# Fitting a minibinder to NinG

The binder covers a patch of loops and adjoining helices on bacteriophage lambda NinG protein from Yersinia, a surface that mixes nonpolar side chains, exposed backbone and charged groups. All structures and outcomes described here are computed predictions, and none is a laboratory measurement.

Target sequence: MINKLPNHRNCKVCKTRFKPDRVETWWCCPEHKEEYCILLYRKDRERRQKKKSVADKQLAKTQKDELKARREKLKTKPQRMAEAQAAFNKYVRLKYLGVPCISCGRYPEQKYGGTMECGHYRSRGSTPHLRFNLHNTGSQCVYCNRHLSGNVAGFRIGLIERDGLDKVQEVDSSHETRKFDIPYLIRIKTIFTKKAKMLEKRRSHFQEVAA

Starting binder: SRYEGLTPEERVEARLEVELESGYADGMSLENLRNAARRIERALREEPLSPEQRQEGQENLAYFQQLIARAQ

This is the structural model for those sequences.
């Protein structure tokens, strides 16, 4: 491209109008030629650093996504059972947040033994078919669950008060043998993760309104 | 487990030791302790518990009765 020499330019360093002697002259004096070269170097270095940072972030994301996909493909049935159970238990804890222990009636507190977890009326080991049954679970203090062997006598009364005798009798009489396949476990994880998120969203909304 | 191989009396004592370490009952009023005990008593009286569940319930009831006695 053939460029005409303009009558005036603004110095890129000091912004002073001057008459350039060459098409490539963007400085008004030799001292500002040196400063202009420094400005160009600094600007180019900043541009290259930004481009590298964006590329590094993109590569890291791609590698993270590929690793996640490989780990998902390699998950065993026990790992998927653990994920499904964790999602289900989290939902139960959120559903009954602030509710007294189902087996002893104590209120939640941060002191050891007073925190709440997802308790099971019939154990997951002896009745695996009930491990995702909401009528077999409740908010239970750590002390009852871990140190009173689940406090089953108290748990039963709490379930009768919450759900009614008929529901507890259904849980008692359930002897169905069920093996959970991987698609079912993935579905359980998905369902209860979504339910837990909906509960968290409702609690945030109420907290914002009350503030 | 911590309770495996223990007699019923030894299991109640082990639970009391955990209480001394944790302060579990500090957050429970006398009324709360009595309600917890009554819940177990009702189940032992009225519900079709297995022999293992009955033994466990009797041990847990004894534990709560000891806590009630301490609170008076």
């Amino acid at each position: 491209m053939i460029n005409k020499l303009p009558n005036h330019r603004n110095c890129k360093v000091c912004k002073t109008r001057f008459k350039p002697d060459r098409v490539e002259t963007w400085w008004c004096c030799p001292e500002h030629k040196e400063e202009y070269c420094i400005l160009l170097y600094r600007k180019d270095r900043e541009r290259r650093q930004k481009k590298k940072s964006v590329a590094d972030k993109q590569l890291a994301k791609t590698q993270k996504d590929e690793l996640k996909a490989r780990r998902e493909k390699l998950k065993t049935k026990p790992q998927r059972m653990a994920e499904a159970q964790a999602a289900f238990n989290k939902y139960v804890r959120l559903k009954y947040l602030g509710v007294p222990c189902i087996s002893c009636g104590r209120y939640p507190e941060q002191k050891y033994g007073g925190t709440m977890e997802c308790g099971h009326y019939r154990s997951r080991g002896s009745t695996p078919h009930l491990r995702f049954n909401l009528h077999n679970t409740g908010s239970q203090c750590v002390y009852c669950n871990r140190h009173l062997s689940g406090n089953v006598a108290g748990f039963r009364i709490g379930l009768i008060e919450r759900d009614g005798l008929d529901k507890v009798q259904e849980v008692d009489s359930s002897h169905e043998t069920r093996k959970f396949d991987i698609p079912y476990l993935i579905r359980i994880k998905t369902i209860f993760t979504k339910k837990a998120k909906m509960l968290e969203k409702r609690r945030s909304h109420f907290q914002e309104v009350a503030a | 487990s911590r309770y495996e191989g223990l007699t019923p009396e030894e299991r109640v004592e082990a639970r009391l030791e955990v209480e001394l370490e944790s302060g579990y009952a500090d957050g429970m009023s006398l009324e709360n302790l009595r309600n917890a005990a009554r819940r177990i008593e009702r189940a032992l009286r009225e519900e079709p518990l297995s022999p293992e569940q009955r033994q466990e319930g009797q041990e847990n009831l004894a534990y709560f009765q000891q806590l009630i006695a301490r609170a008076q």

The binder has three helices and 72 residues, and every higher residue number below belongs to the target. Each variant is made from, and compared with, the baseline, meaning the best design so far.

## 1. G57L

Is there room for leucine in helix 3, where G57 only grazes the target's A153?

The calculation strongly disfavors it and finds no reliable binding arrangement. Glycine probably allows a close approach that a larger side chain obstructs.

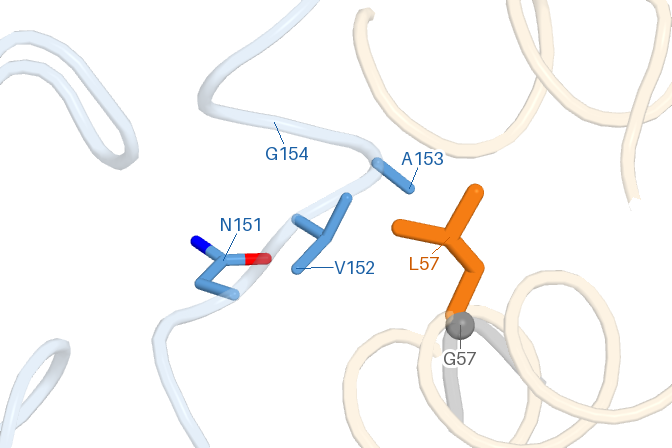
G57L overlaid on the baseline near target N151 to G154, with the old side chain gray, the new one orange and target residues blue. Dashes in these pictures mark polar contacts in a single prediction; the text goes by what most predictions agree on, which may be fewer bonds.

## 2. Y24W+P48S

What happens when two loop contacts change together? Y24 rests against Y143 and makes a backbone hydrogen bond with R106, while P48 lies against R156.

This variant is heavily disfavored and cannot be placed with confidence. Tryptophan's bulk or the loss of proline's rigidity could be responsible.

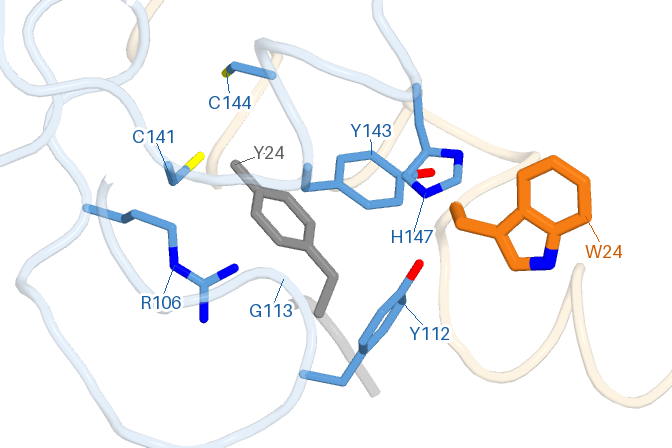
Y24W overlaid on the baseline near target R106, Y112 and Y143.

## 3. F64K

Can lysine replace F64, the helix 3 ring that presses against the target's L148?

The substitution is strongly disfavored, and no dependable complex emerges. It likely puts a charge where the target's leucine needs a nonpolar partner.

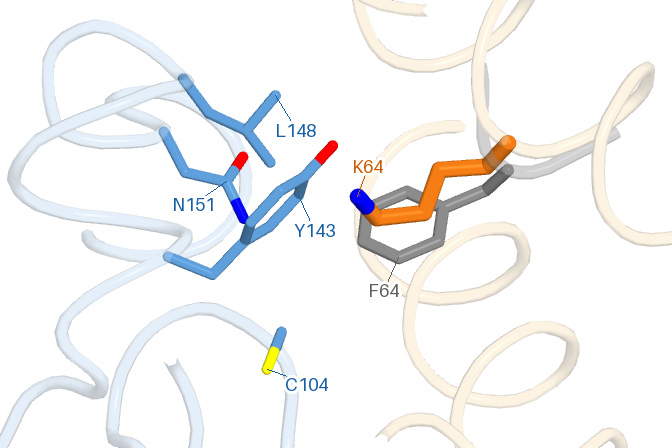
F64K beside target C104, Y143, L148 and N151.

## 4. R42E

How does a charge reversal fare at R42, which lies against I157 from helix 2?

It is disfavored by the calculation. Glutamate still reaches I157, while the binder's R15 gains a hydrogen bond to S149 and R39 loses contact with G154. Repulsion from the target's nearby E161 is a plausible cause.

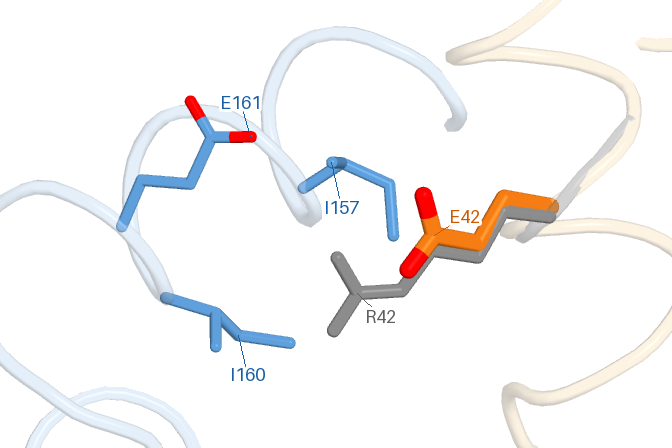
R42E beside target I157, I160 and E161.

## 5. V18F+L49V

What comes of resizing two lightly engaged side chains? V18 in helix 1 brushes H147, and loop residue L49 skims A153 and R156.

The calculation disfavors the pair. F18 settles against H147, but V49 has no lasting target contact. Elsewhere, R15 bonds to S149, M28 and R39 reach C104, and R39 leaves G154. These changes, mostly gains, do not explain the result.

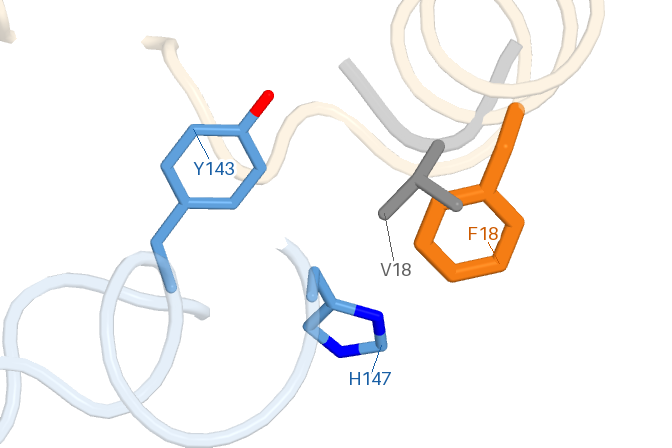
V18F beside target Y143 and H147.

## 6. N32Q+E47Q

What does glutamine do at these two sites? N32 in helix 2 hardly reaches C104, while loop residue E47 contacts R156 and I157 and forms a salt bridge with the arginine.

The pair is favored by the calculation and becomes the baseline. Q32 lies against Y107, and Q47 stays against R156, now with a hydrogen bond. Extra reach at position 32 may help while the amide at 47 preserves a polar link, but neither substitution can be credited alone.

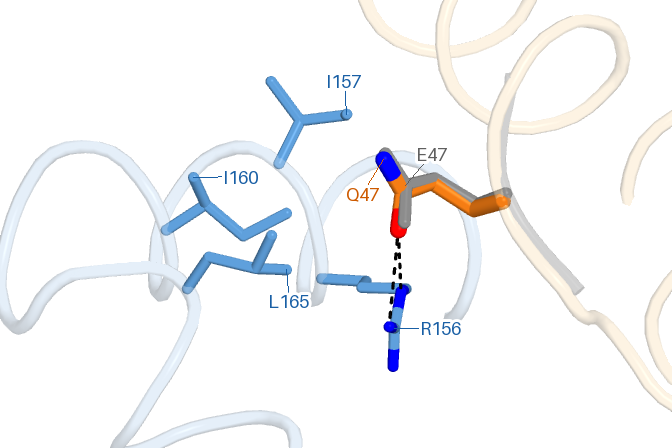
E47Q beside target R156, I157, I160 and L165.

## 7. R39I

Can isoleucine stand in for R39? This helix 2 arginine hydrogen-bonds to the I102 backbone, forms a salt bridge with E161 and touches S103, G154 and I157.

The calculation is about indifferent, so the baseline keeps R39. The binder docks differently, with I39 against P100 and E161. The tie therefore does not show that arginine is dispensable in the original arrangement.

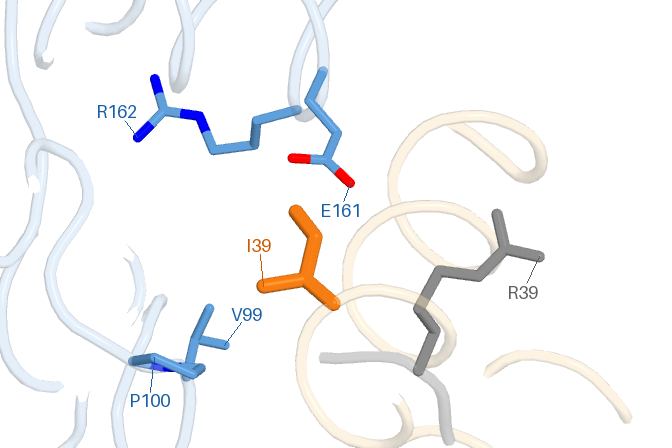
R39I near target P100 and E161, with the baseline binder overlaid on the variant.

## 8. R39V+A43F

What if R39, with its links to I102 and E161, becomes valine while A43, tucked against A153 and I157, becomes phenylalanine?

The combination is strongly disfavored. The binder again sits differently, with V39 on P100 and F43 against P100, R106 and Y107. The ring may not fit alanine's space, although its effect is not separated from valine's.

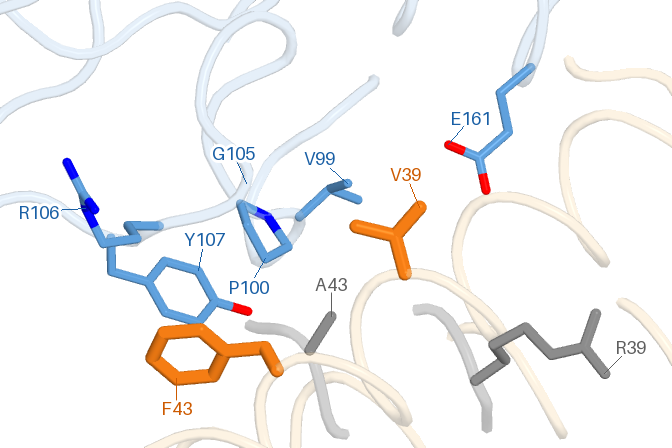
R39V+A43F near target P100, R106 and Y107, with the baseline binder overlaid on the variant.

## 9. Y24Q+I40D

Do more polar side chains suit Y24, which leans on Y143, and I40, which grazes N151, A153 and G154 from helix 2?

The calculation heavily disfavors this variant and gives it no trustworthy placement. Losing aromatic packing could be costly, as could partly burying aspartate's charge.

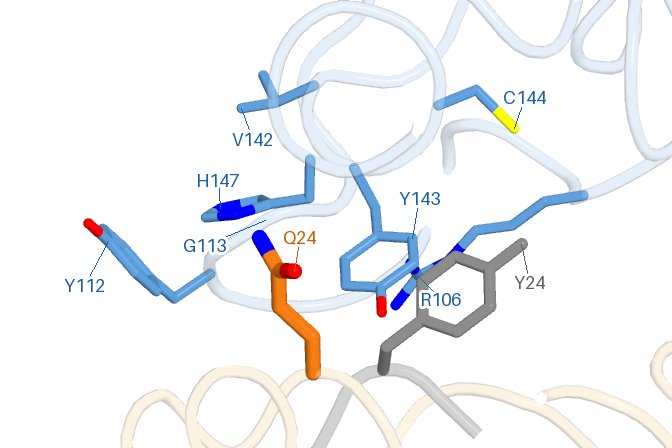
Y24Q near target R106, Y112 and Y143.

## 10. Y24F+E56P

What follows if Y24, against Y143, loses its hydroxyl and E56, just touching S149, becomes proline?

The pair is disfavored. The binder shifts, and neither new residue holds a steady target contact. R15 loses its bond to the H147 backbone, and P48 leaves R156. Proline may distort helix 3, though the missing hydroxyl could also matter.

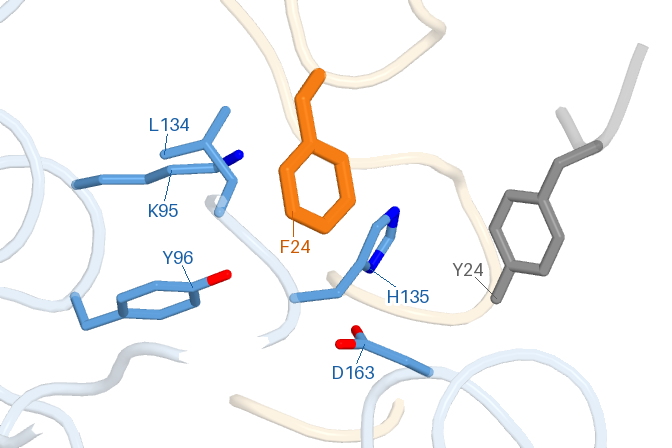
Y24F with target K95, Y96, L134, H135 and D163, the baseline binder overlaid on the variant.

## 11. V18A

Is alanine enough at V18, which in the current baseline fits against both Y143 and H147?

The calculation disfavors the trim. A18 only brushes H147, suggesting that valine's branches supply useful packing against the two rings.

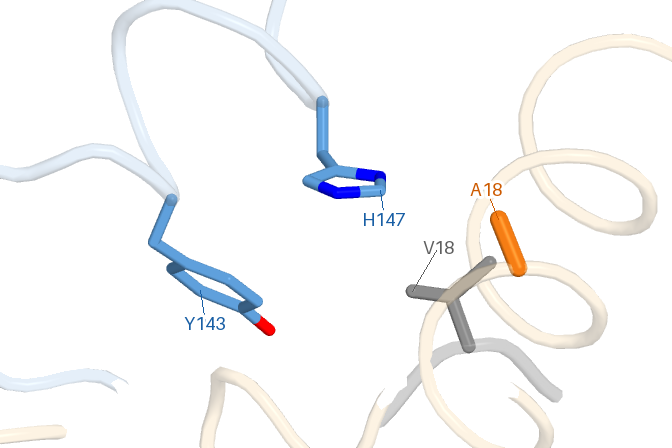
V18A beside target Y143 and H147.

## 12. A36Y

Does tyrosine suit the spot in helix 2 where A36 meets the target's C104?

It is strongly disfavored, with no convincing bound structure. A space that accommodates a methyl group is probably too tight for a ring.

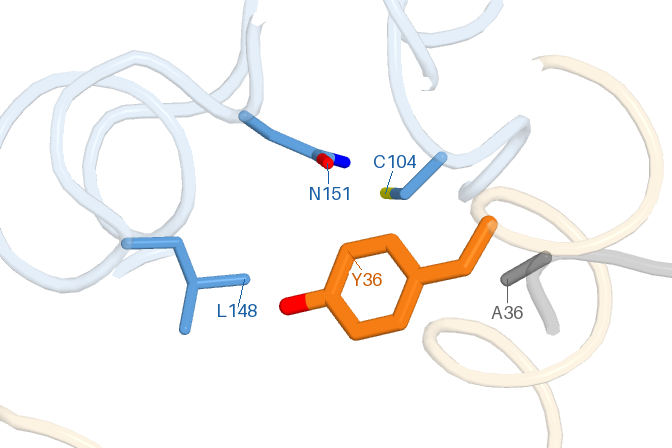
A36Y overlaid on the baseline near target C104, L148 and N151.

## 13. E56G

What happens without the side chain of E56, which lightly touches S149?

The variant is neither favored nor disfavored, and E56 stays. Glycine makes no persistent target contact, and P48 loses its packing on R156. Glutamate apparently contributes little here.

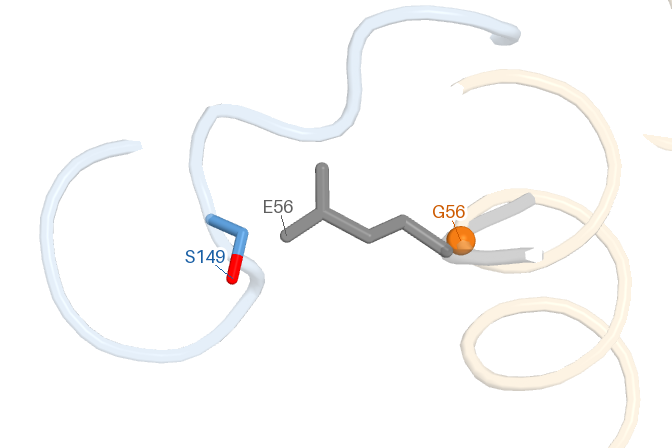
E56G beside target S149.

## 14. Y3F+I40L

How do two conservative substitutions fare? Loop residue Y3 rests on H147, while I40 skims N151, A153 and G154.

Together they are strongly disfavored by the calculation. The binder shifts, L40 presses on A153, F3 has no stable target contact, and Q32 leaves Y107. Either the lost hydroxyl or the altered branching might upset the fit.

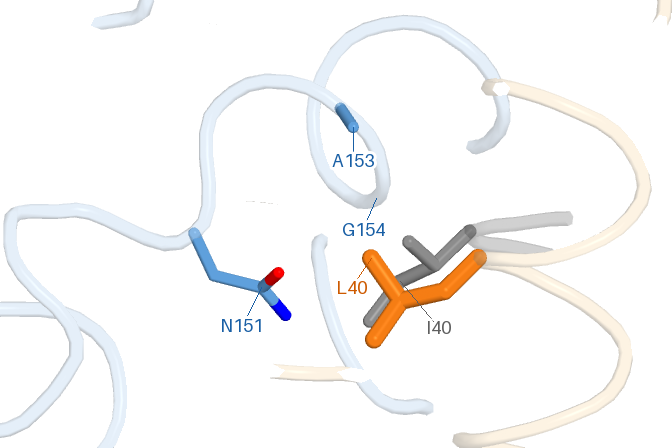
I40L beside target N151, A153 and G154.

## 15. E19A

What does alanine do in place of E19, a helix 1 glutamate that scarcely meets Y143?

The calculation favors it, and it joins the baseline. A19 nestles against Y143 and M28 gains contact with C104, although Y63 loses its hydrogen bond to Y143. A small nonpolar group probably suits the target's ring better than a carboxylate does.

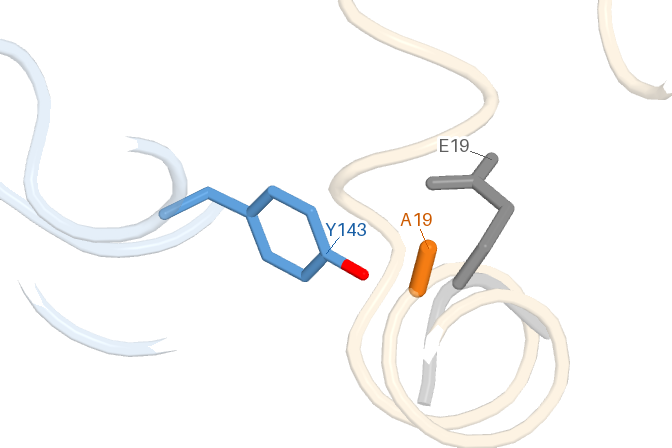
E19A beside target Y143.

## What does this target want from a binder?

The best design carries E19A+N32Q+E47Q. The calculation strongly favors it over the start and predicts its interface with confidence.

Final binder: SRYEGLTPEERVEARLEVALESGYADGMSLEQLRNAARRIERALREQPLSPEQRQEGQENLAYFQQLIARAQ

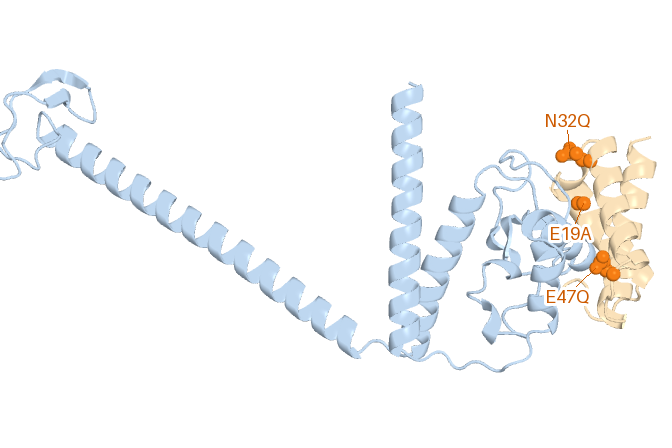
The final complex, with the target pale blue, the binder pale orange and the side chains changed by E19A+N32Q+E47Q as orange spheres.

The predictions favor nonpolar and aromatic cover for the target's Y143, H147 and L148, supplied by the binder's V18, A19, Y24, Y63 and F64. Hydrogen bonds from Y3, R15 and N60 engage the same stretch.

Along helix 2 and the following loop, the preferred design pairs R39 and R42 with the target's acidic E161 and sets glutamines, tested only together, against Y107 and R156. Small residues appear to suit the close approaches at binder positions 36 and 57, and possibly 43.

The predictions argue against bulk at those tight spots, negative charge at 19 or 42, lysine at 64 and trimming V18 to alanine. They also support keeping Y3, Y24 and I40, less certainly, because each is changed only alongside another residue.